# Fitting a minibinder to a trafficking protein particle complex subunit

An exposed patch of hydrophobic side chains poses a chemical problem: a binder must shield it from water without stranding the charges and backbone polar groups around it. Here the patch lay across helix and strand surfaces of a trafficking protein particle complex subunit from Hepatospora eriocheir, and the binder was a helical protein of 67 residues.

Target sequence: MKSEIKEFYIVNESGNLIYSKTNKNLSKNDECILASSLTSLYEIAKEVLNSNNNSLFICMKENEISIYRTLTNLTFIFLAEGRVSENYFGKIYKKFSMCVLSNPFYNTNMTCDDFY

Starting binder: NEEERKERLRRRAFRIARILQDHLGFPESFVRALIAAIFGAANGGDDDDGDEEKAEALAEFIAYARN

The predicted pose of the binder on its target:
């Protein structure tokens, strides 16, 4: 099934939101609260399960939230009509990595709009 | 000890679920599914024939989170 991503967030290891794209009319502060809340729930689930899983999937009636944690402790959070598969996440992560690696300004300017 | 650790995790999850519902406008069904996924896995209960038990646990949790 093809998943169309409605909302997409990237959170760094420190809990800071480094990218957001959402259809909700939320303030930047509210987007940060959303992203850090979902990240914290992922961490709570890992601690409760004593698990090393790098993903968490939350099924809802019309939507599914897919959360992926990378080896570099970045957290990718997707809201879509279906599950964002590991294959599809891999394509997004490859694109993100090429943006970061090919642009030395990411640490200072956060100017990459095209890793999307 | 482990019981106190799990109790602290439950309290944190309840607080976060309330933030999602009250501040971010998430529907109650989303919050129910989220907490059920986390605490259902922790309890080892994930049967489909337990739908009424899950609904009861979610109702108790949501009532607690709203207070």
């Amino acid at each position: 099934m093809k998943s169309e991503i409605k909302e997409f967030y990237i959170v760094n290891e420190s809990g800071n939101l480094i990218y957001s794209k959402t259809n909700k009319n939320l303030s930047k502060n509210d987007e940060c609260i959303l992203a850090s809340s979902l990240t914290s729930l992922y961490e709570i689930a890992k601690e409760v399960l004593n698990s090393n899983n790098n993903s968490l999937f939350i099924c809802m009636k019309e939507n599914e939230i897919s959360i992926y944690r990378t080896l570099t402790n970045l957290t990718f959070i997707f809201l879509a009509e279906g599950r964002v598969s590991e294959n599809y996440f891999g394509k997004i992560y490859k694109k993100f990595s090429m943006c970061v690696l090919s642009n030395p300004f990411y640490n200072t300017n956060m100017t990459c709009d095209d890793f999307y | 000890n482990e019981e106190e650790r799990k109790e602290r995790l439950r309290r944190r999850a309840f607080r976060i679920a309330r933030i999602l519902q009250d501040h971010l406008g998430f529907p109650e069904s989303f919050v129910r599914a989220l907490i059920a996924a986390i605490f259902g896995a922790a309890n080892g209960g994930d049967d489909d024939d337990g739908d009424e038990e899950k609904a009861e646990a979610l109702a108790e949790f949501i009532a607690y989170a709203r207070n």

Every structure and outcome was computed, with no laboratory measurement behind it. Each mutant was built from and compared with the template, meaning the best design up to that point.

## The inner face of helix 2

For the L34Q mutant, predicted binding was weaker than the starting template's. Binder L34 had rested against L41 on the target's helix and I58 on a strand. The mutant could not be placed reliably, so its contacts were unknown, but a polar amide plausibly suited that greasy spot poorly in this arrangement.

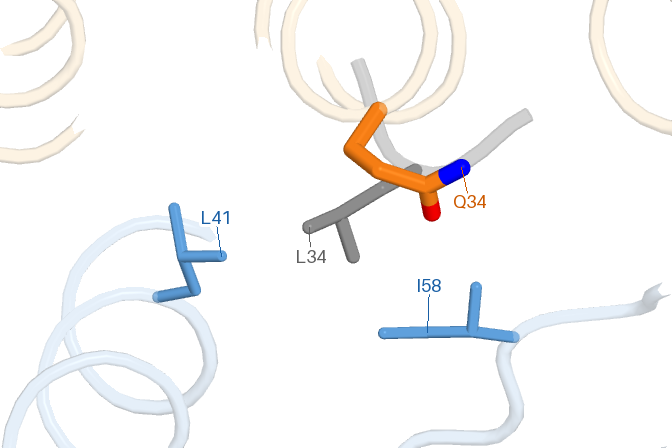
The binder's L34Q change near target L41 and I58, with the old side chain in gray, the new one in orange and target residues in blue. Throughout, dashed lines are the polar contacts of just the one model drawn; the text counts only contacts that most of the models share.

F30Q was expected to leave the complex about as strong as before. Glutamine kept the phenylalanine's contact with target M60, while the binder moved and its H23 gained a hydrogen bond to target D30. The aromatic ring appeared dispensable, but the template stayed as it was.

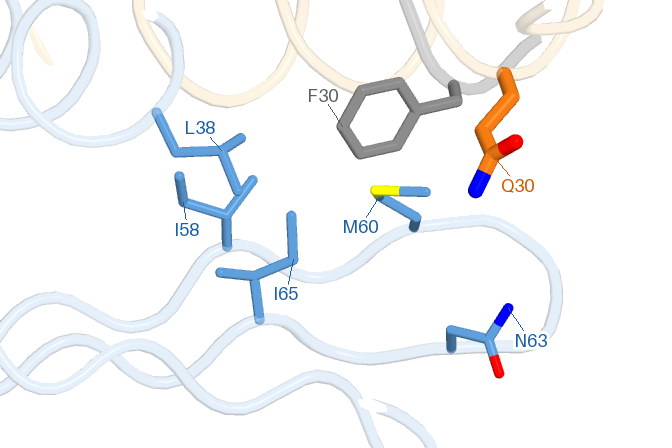
F30Q among target L38, I58, M60, N63 and I65.

The I38D mutant was a weaker predicted binder than the template. Binder I38 had covered target L41 and A45, and no dependable arrangement emerged with aspartate. Burying a carboxylate against nonpolar side chains strips away its water without supplying a partner, a likely reason for the loss.

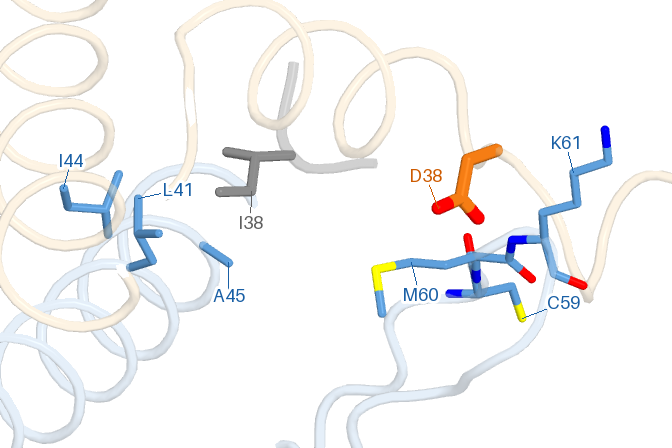
I38D laid onto the earlier design's pose, near target L41, I44 and A45.

## The end of helix 1 and the hydrophobic middle

H23R/L24G made the binder stickier toward the target in the prediction and became the template. Binder H23 had lacked a steady partner, whereas arginine formed a salt bridge with target D30. Binder L24 had leaned on target D30 and L34, while glycine only grazed K24, L26 and L34. As the binder resettled, its L20 reached target L38 and its F30 reached L79. The charge pair and the room freed by glycine could both have helped, but neither change was tested alone.

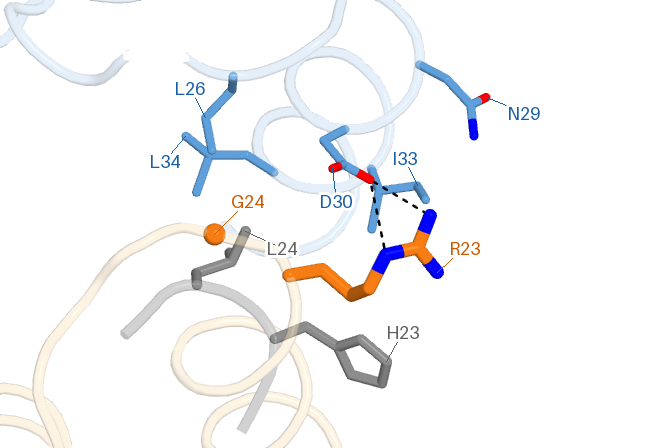
H23R/L24G beside target L26, N29, D30, I33 and L34.

With L9F/I38F, computed binding came out far weaker than the template's. Binder L9, on helix 1, had fitted against target I44, E47 and V48, and binder I38 against L41, A45, V48 and I58. The mutant had no trustworthy placement. Rigid rings may have overfilled these spaces, although either change could have been responsible.

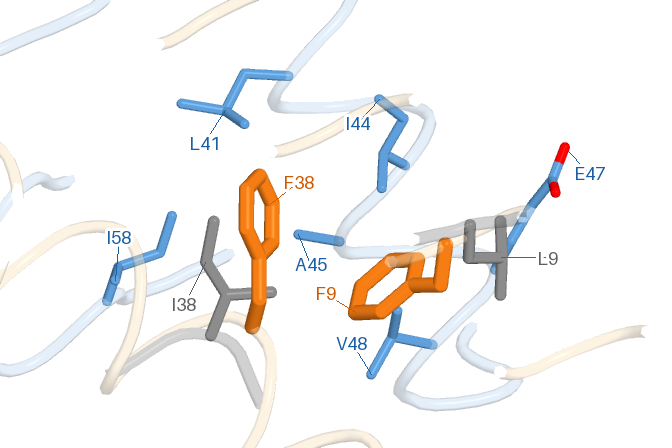
L9F/I38F laid onto the earlier design's pose, near target L41, I44, A45, E47, V48 and I58.

## The loop at target M60 and K61

For F30E, predicted binding was stronger, and this mutant became the template. The phenylalanine had touched target M60, I65 and L79. Glutamate instead lay along M60, K61 and E62, hydrogen bonding to the backbone of K61, E62 and N63 and to the N63 side chain. A carboxylate is a good acceptor for exposed backbone NH groups, which probably outweighed the nearby negative charge of E62.

The binder also shifted. Its R5 traded a backbone hydrogen bond for a salt bridge with target E47, its F26 reached M60, and its L34 lost touch with I58.

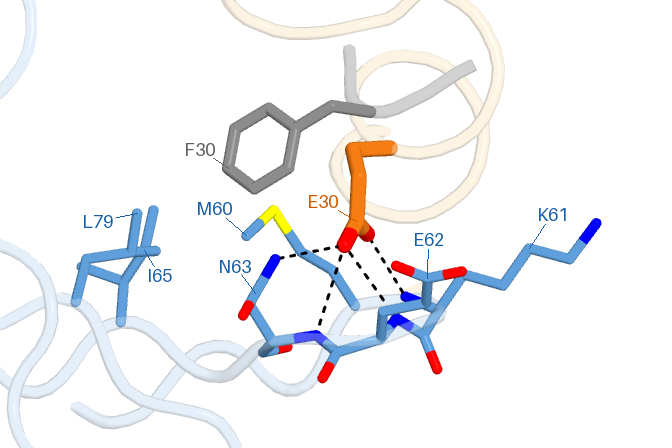
F30E with target M60, K61, E62, N63, I65 and L79.

E30I was expected to weaken the complex greatly. Isoleucine has no side-chain hydrogen bonding groups, and it merely brushed target M60 where glutamate had gripped the loop. The binder moved, regaining some contacts but losing others, including its I16 with target L41 and its F26 with target L34. This suggested that glutamate had helped position the whole binder.

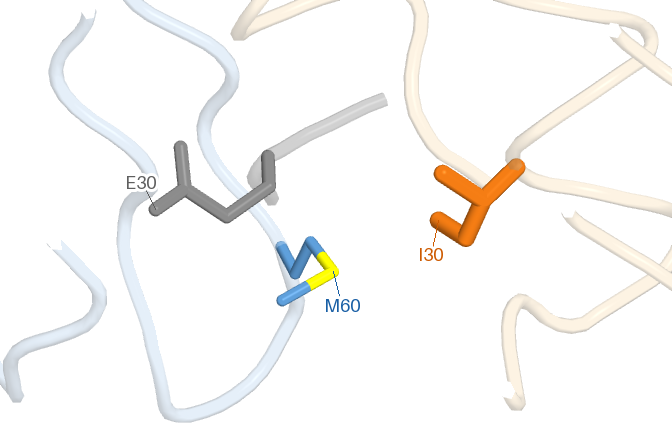
E30I near target M60, with the old binder laid onto the new pose.

## A binder loop away from the target

The D51I mutant was a weaker predicted binder than the template. Neither residue at this loop position touched the target consistently. Elsewhere, binder E30 lost its hold on target K61 and binder F26 left M60, while binder L34 regained I58. The contacts did not explain how the change acted at a distance.

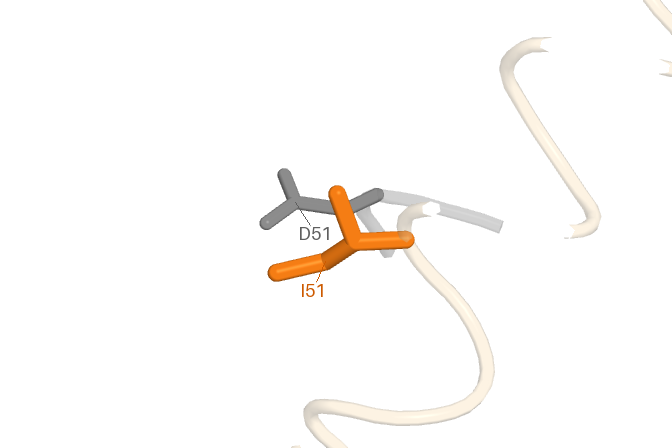
D51I, with no target residue close enough to be drawn.

## The strand and loop facing helix 2

L34Q, made this time with H23R/L24G/F30E in place, rendered the binder stickier in the prediction and was carried forward. In this template the leucine had lain against target L41 and M60, whereas glutamine met I58 on the strand. The binder repositioned, bringing its A13 onto target I44, its F26 onto L79 and its G24 backbone into a hydrogen bond with K24. Binder E30 moved away from the like charge of target E62, giving up a backbone hydrogen bond there.

The same change had hurt the starting design. The intervening changes had probably given position 34 surroundings in which an amide could be accommodated.

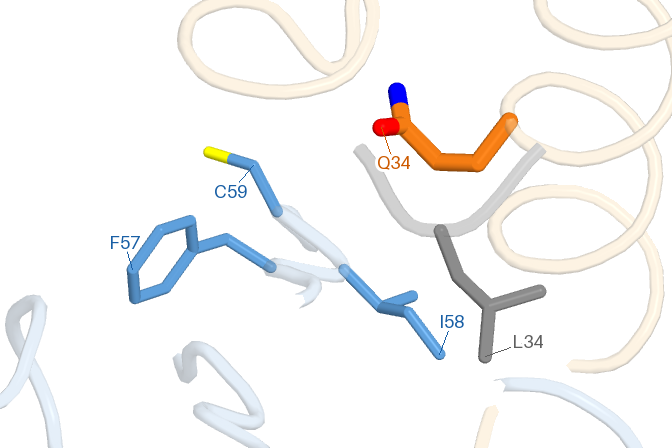
L34Q by target F57, I58 and C59, with the old binder laid onto the new pose.

With E30I on this new template, computed binding came out weaker. Isoleucine kept contact with target M60 but lost K61 and the hydrogen bond to its backbone. Added contact between binder R23 and target D30 did not make up the difference, again pointing to the value of glutamate's polar grip.

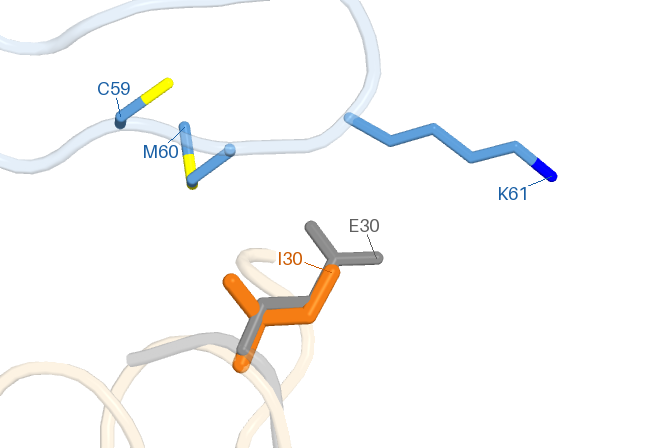
E30I alongside target C59, M60 and K61.

## The inner face of helix 1

For L20W, predicted binding was far weaker than the template's. Binder L20 had nestled against target L38, and the tryptophan mutant could not be positioned with any certainty. Both side chains are hydrophobic, so the likelier trouble was size: an indole needs much more room than leucine.

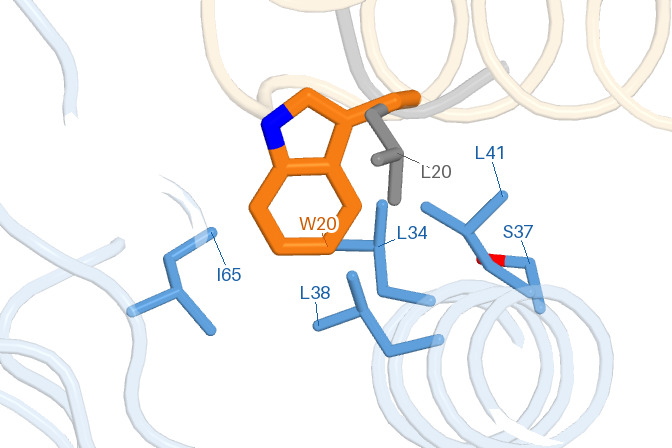
L20W near target L34, S37, L38, L41 and I65.

A13I was expected to weaken the complex severely. Isoleucine touched target I44 just as alanine had, but the binder was displaced. Its R5 lost the salt bridge to target E47 and its L9 left that residue too, despite new contacts such as binder I19 with target I33. The branched side chain probably acted as a wedge where only a methyl group had fitted.

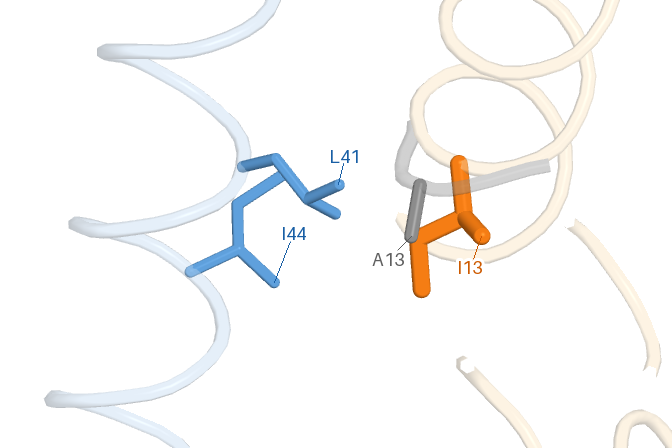
A13I facing target L41 and I44.

## Along helix 2 and out to the rim

The A41S mutant was a weaker predicted binder than the template. Binder A41 had made only glancing contact with target L49, and serine made no lasting contact. The binder shifted, and its I38 came away from target A45. Serine favors helices less than alanine does, which may have unsettled this segment.

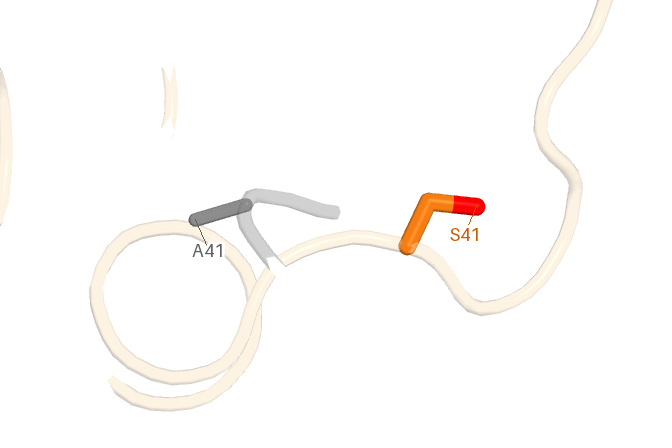
A41S with the old binder laid onto the new pose and no target residue close enough to be drawn.

E30Y made the binder less sticky in the prediction. Tyrosine still lay against target M60 and K61, but the hydrogen bond to the K61 backbone disappeared, and binder Q34 slipped off target I58. Covering the loop was apparently not enough. Of the residues tried at position 30, only glutamate hydrogen bonded to that backbone.

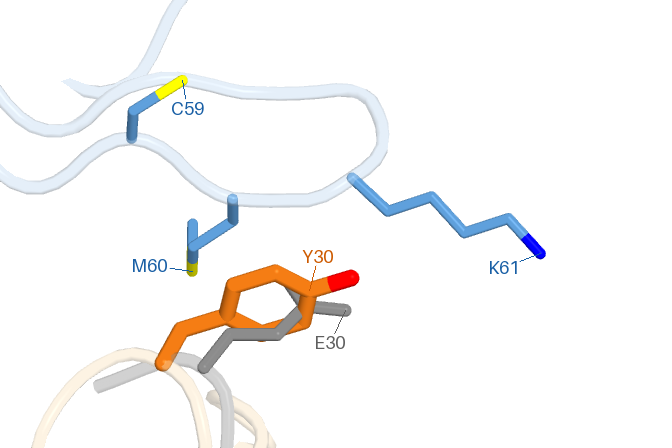
E30Y next to target C59, M60 and K61.

With G40M, computed binding came out stronger, and this mutant became the template. Neither residue made steady contact with the target, so direct contacts did not account for the gain, although the binder's position changed. Replacing flexible glycine with methionine may have steadied helix 2.

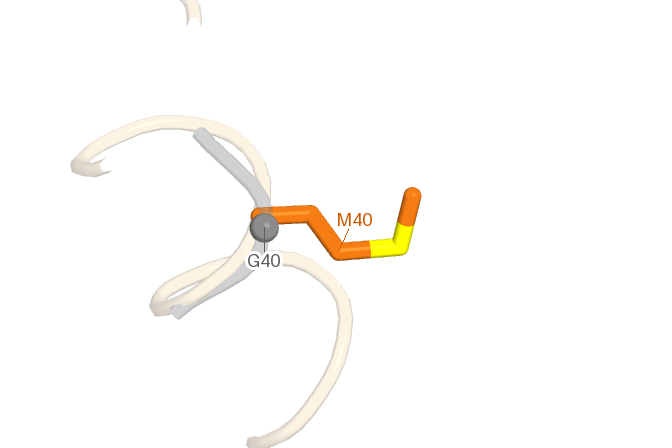
G40M, with no target residue near enough to be drawn.

For K6V, predicted binding was on par with the template's, and the change was not kept. Binder K6, early in helix 1, had only skimmed target V48, and valine made no regular contact. The position seemed to contribute little with either side chain.

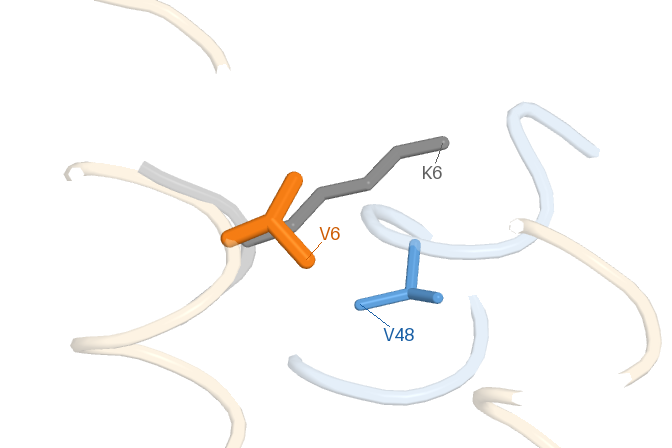
K6V near target V48.

## What this target wants from a binder

The best design carried H23R/L24G/F30E/L34Q/G40M. It was predicted to bind far more strongly than the starting design, with a confidently modelled interface.

Final binder: NEEERKERLRRRAFRIARILQDRGGFPESEVRAQIAAIFMAANGGDDDDGDEEKAEALAEFIAYARN

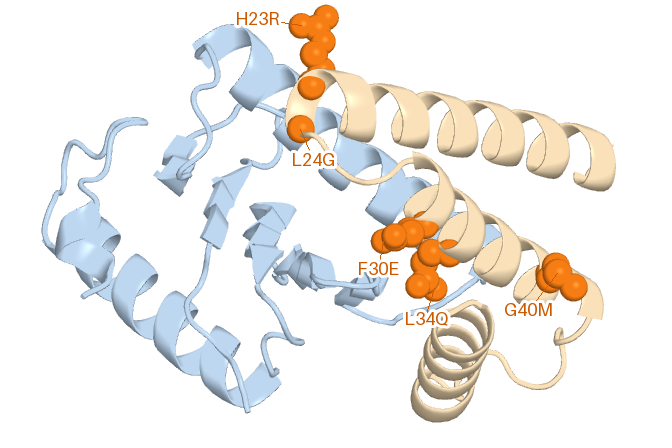
The whole final complex, with the target in pale blue, the binder in pale orange and side chains that differ from the start as orange spheres.

The predictions favored closely fitted hydrophobic residues along the target's helical surface from L38 to L49. Binder L9, A13, L20 and I38 served there, supported by I16, I35, F39 and A42, while binder F26 covered target L34, M60, I65 and L79. Leucine suited position 20, and position 13 appeared to need something as small as alanine.

Around that center, the predictions favored polar groups with specific partners. Binder E30 hydrogen bonded to the backbone of target K61. Binder Q34 touched I58 and, in the final model, hydrogen bonded to the backbone of C59, though glutamine helped only after earlier changes. Binder R5, R23 and E60 formed salt bridges with target E47, D30 and R83, respectively, and the backbone of binder G24 bonded to target K24. Away from direct contact, methionine was preferred to glycine at binder position 40.

The predictions argued against extra bulk at binder positions 13 and 20, paired phenylalanines at 9 and 38, aspartate at 38, and isoleucine or tyrosine in place of E30. Even A41S and D51I, with little or no target contact, were best avoided.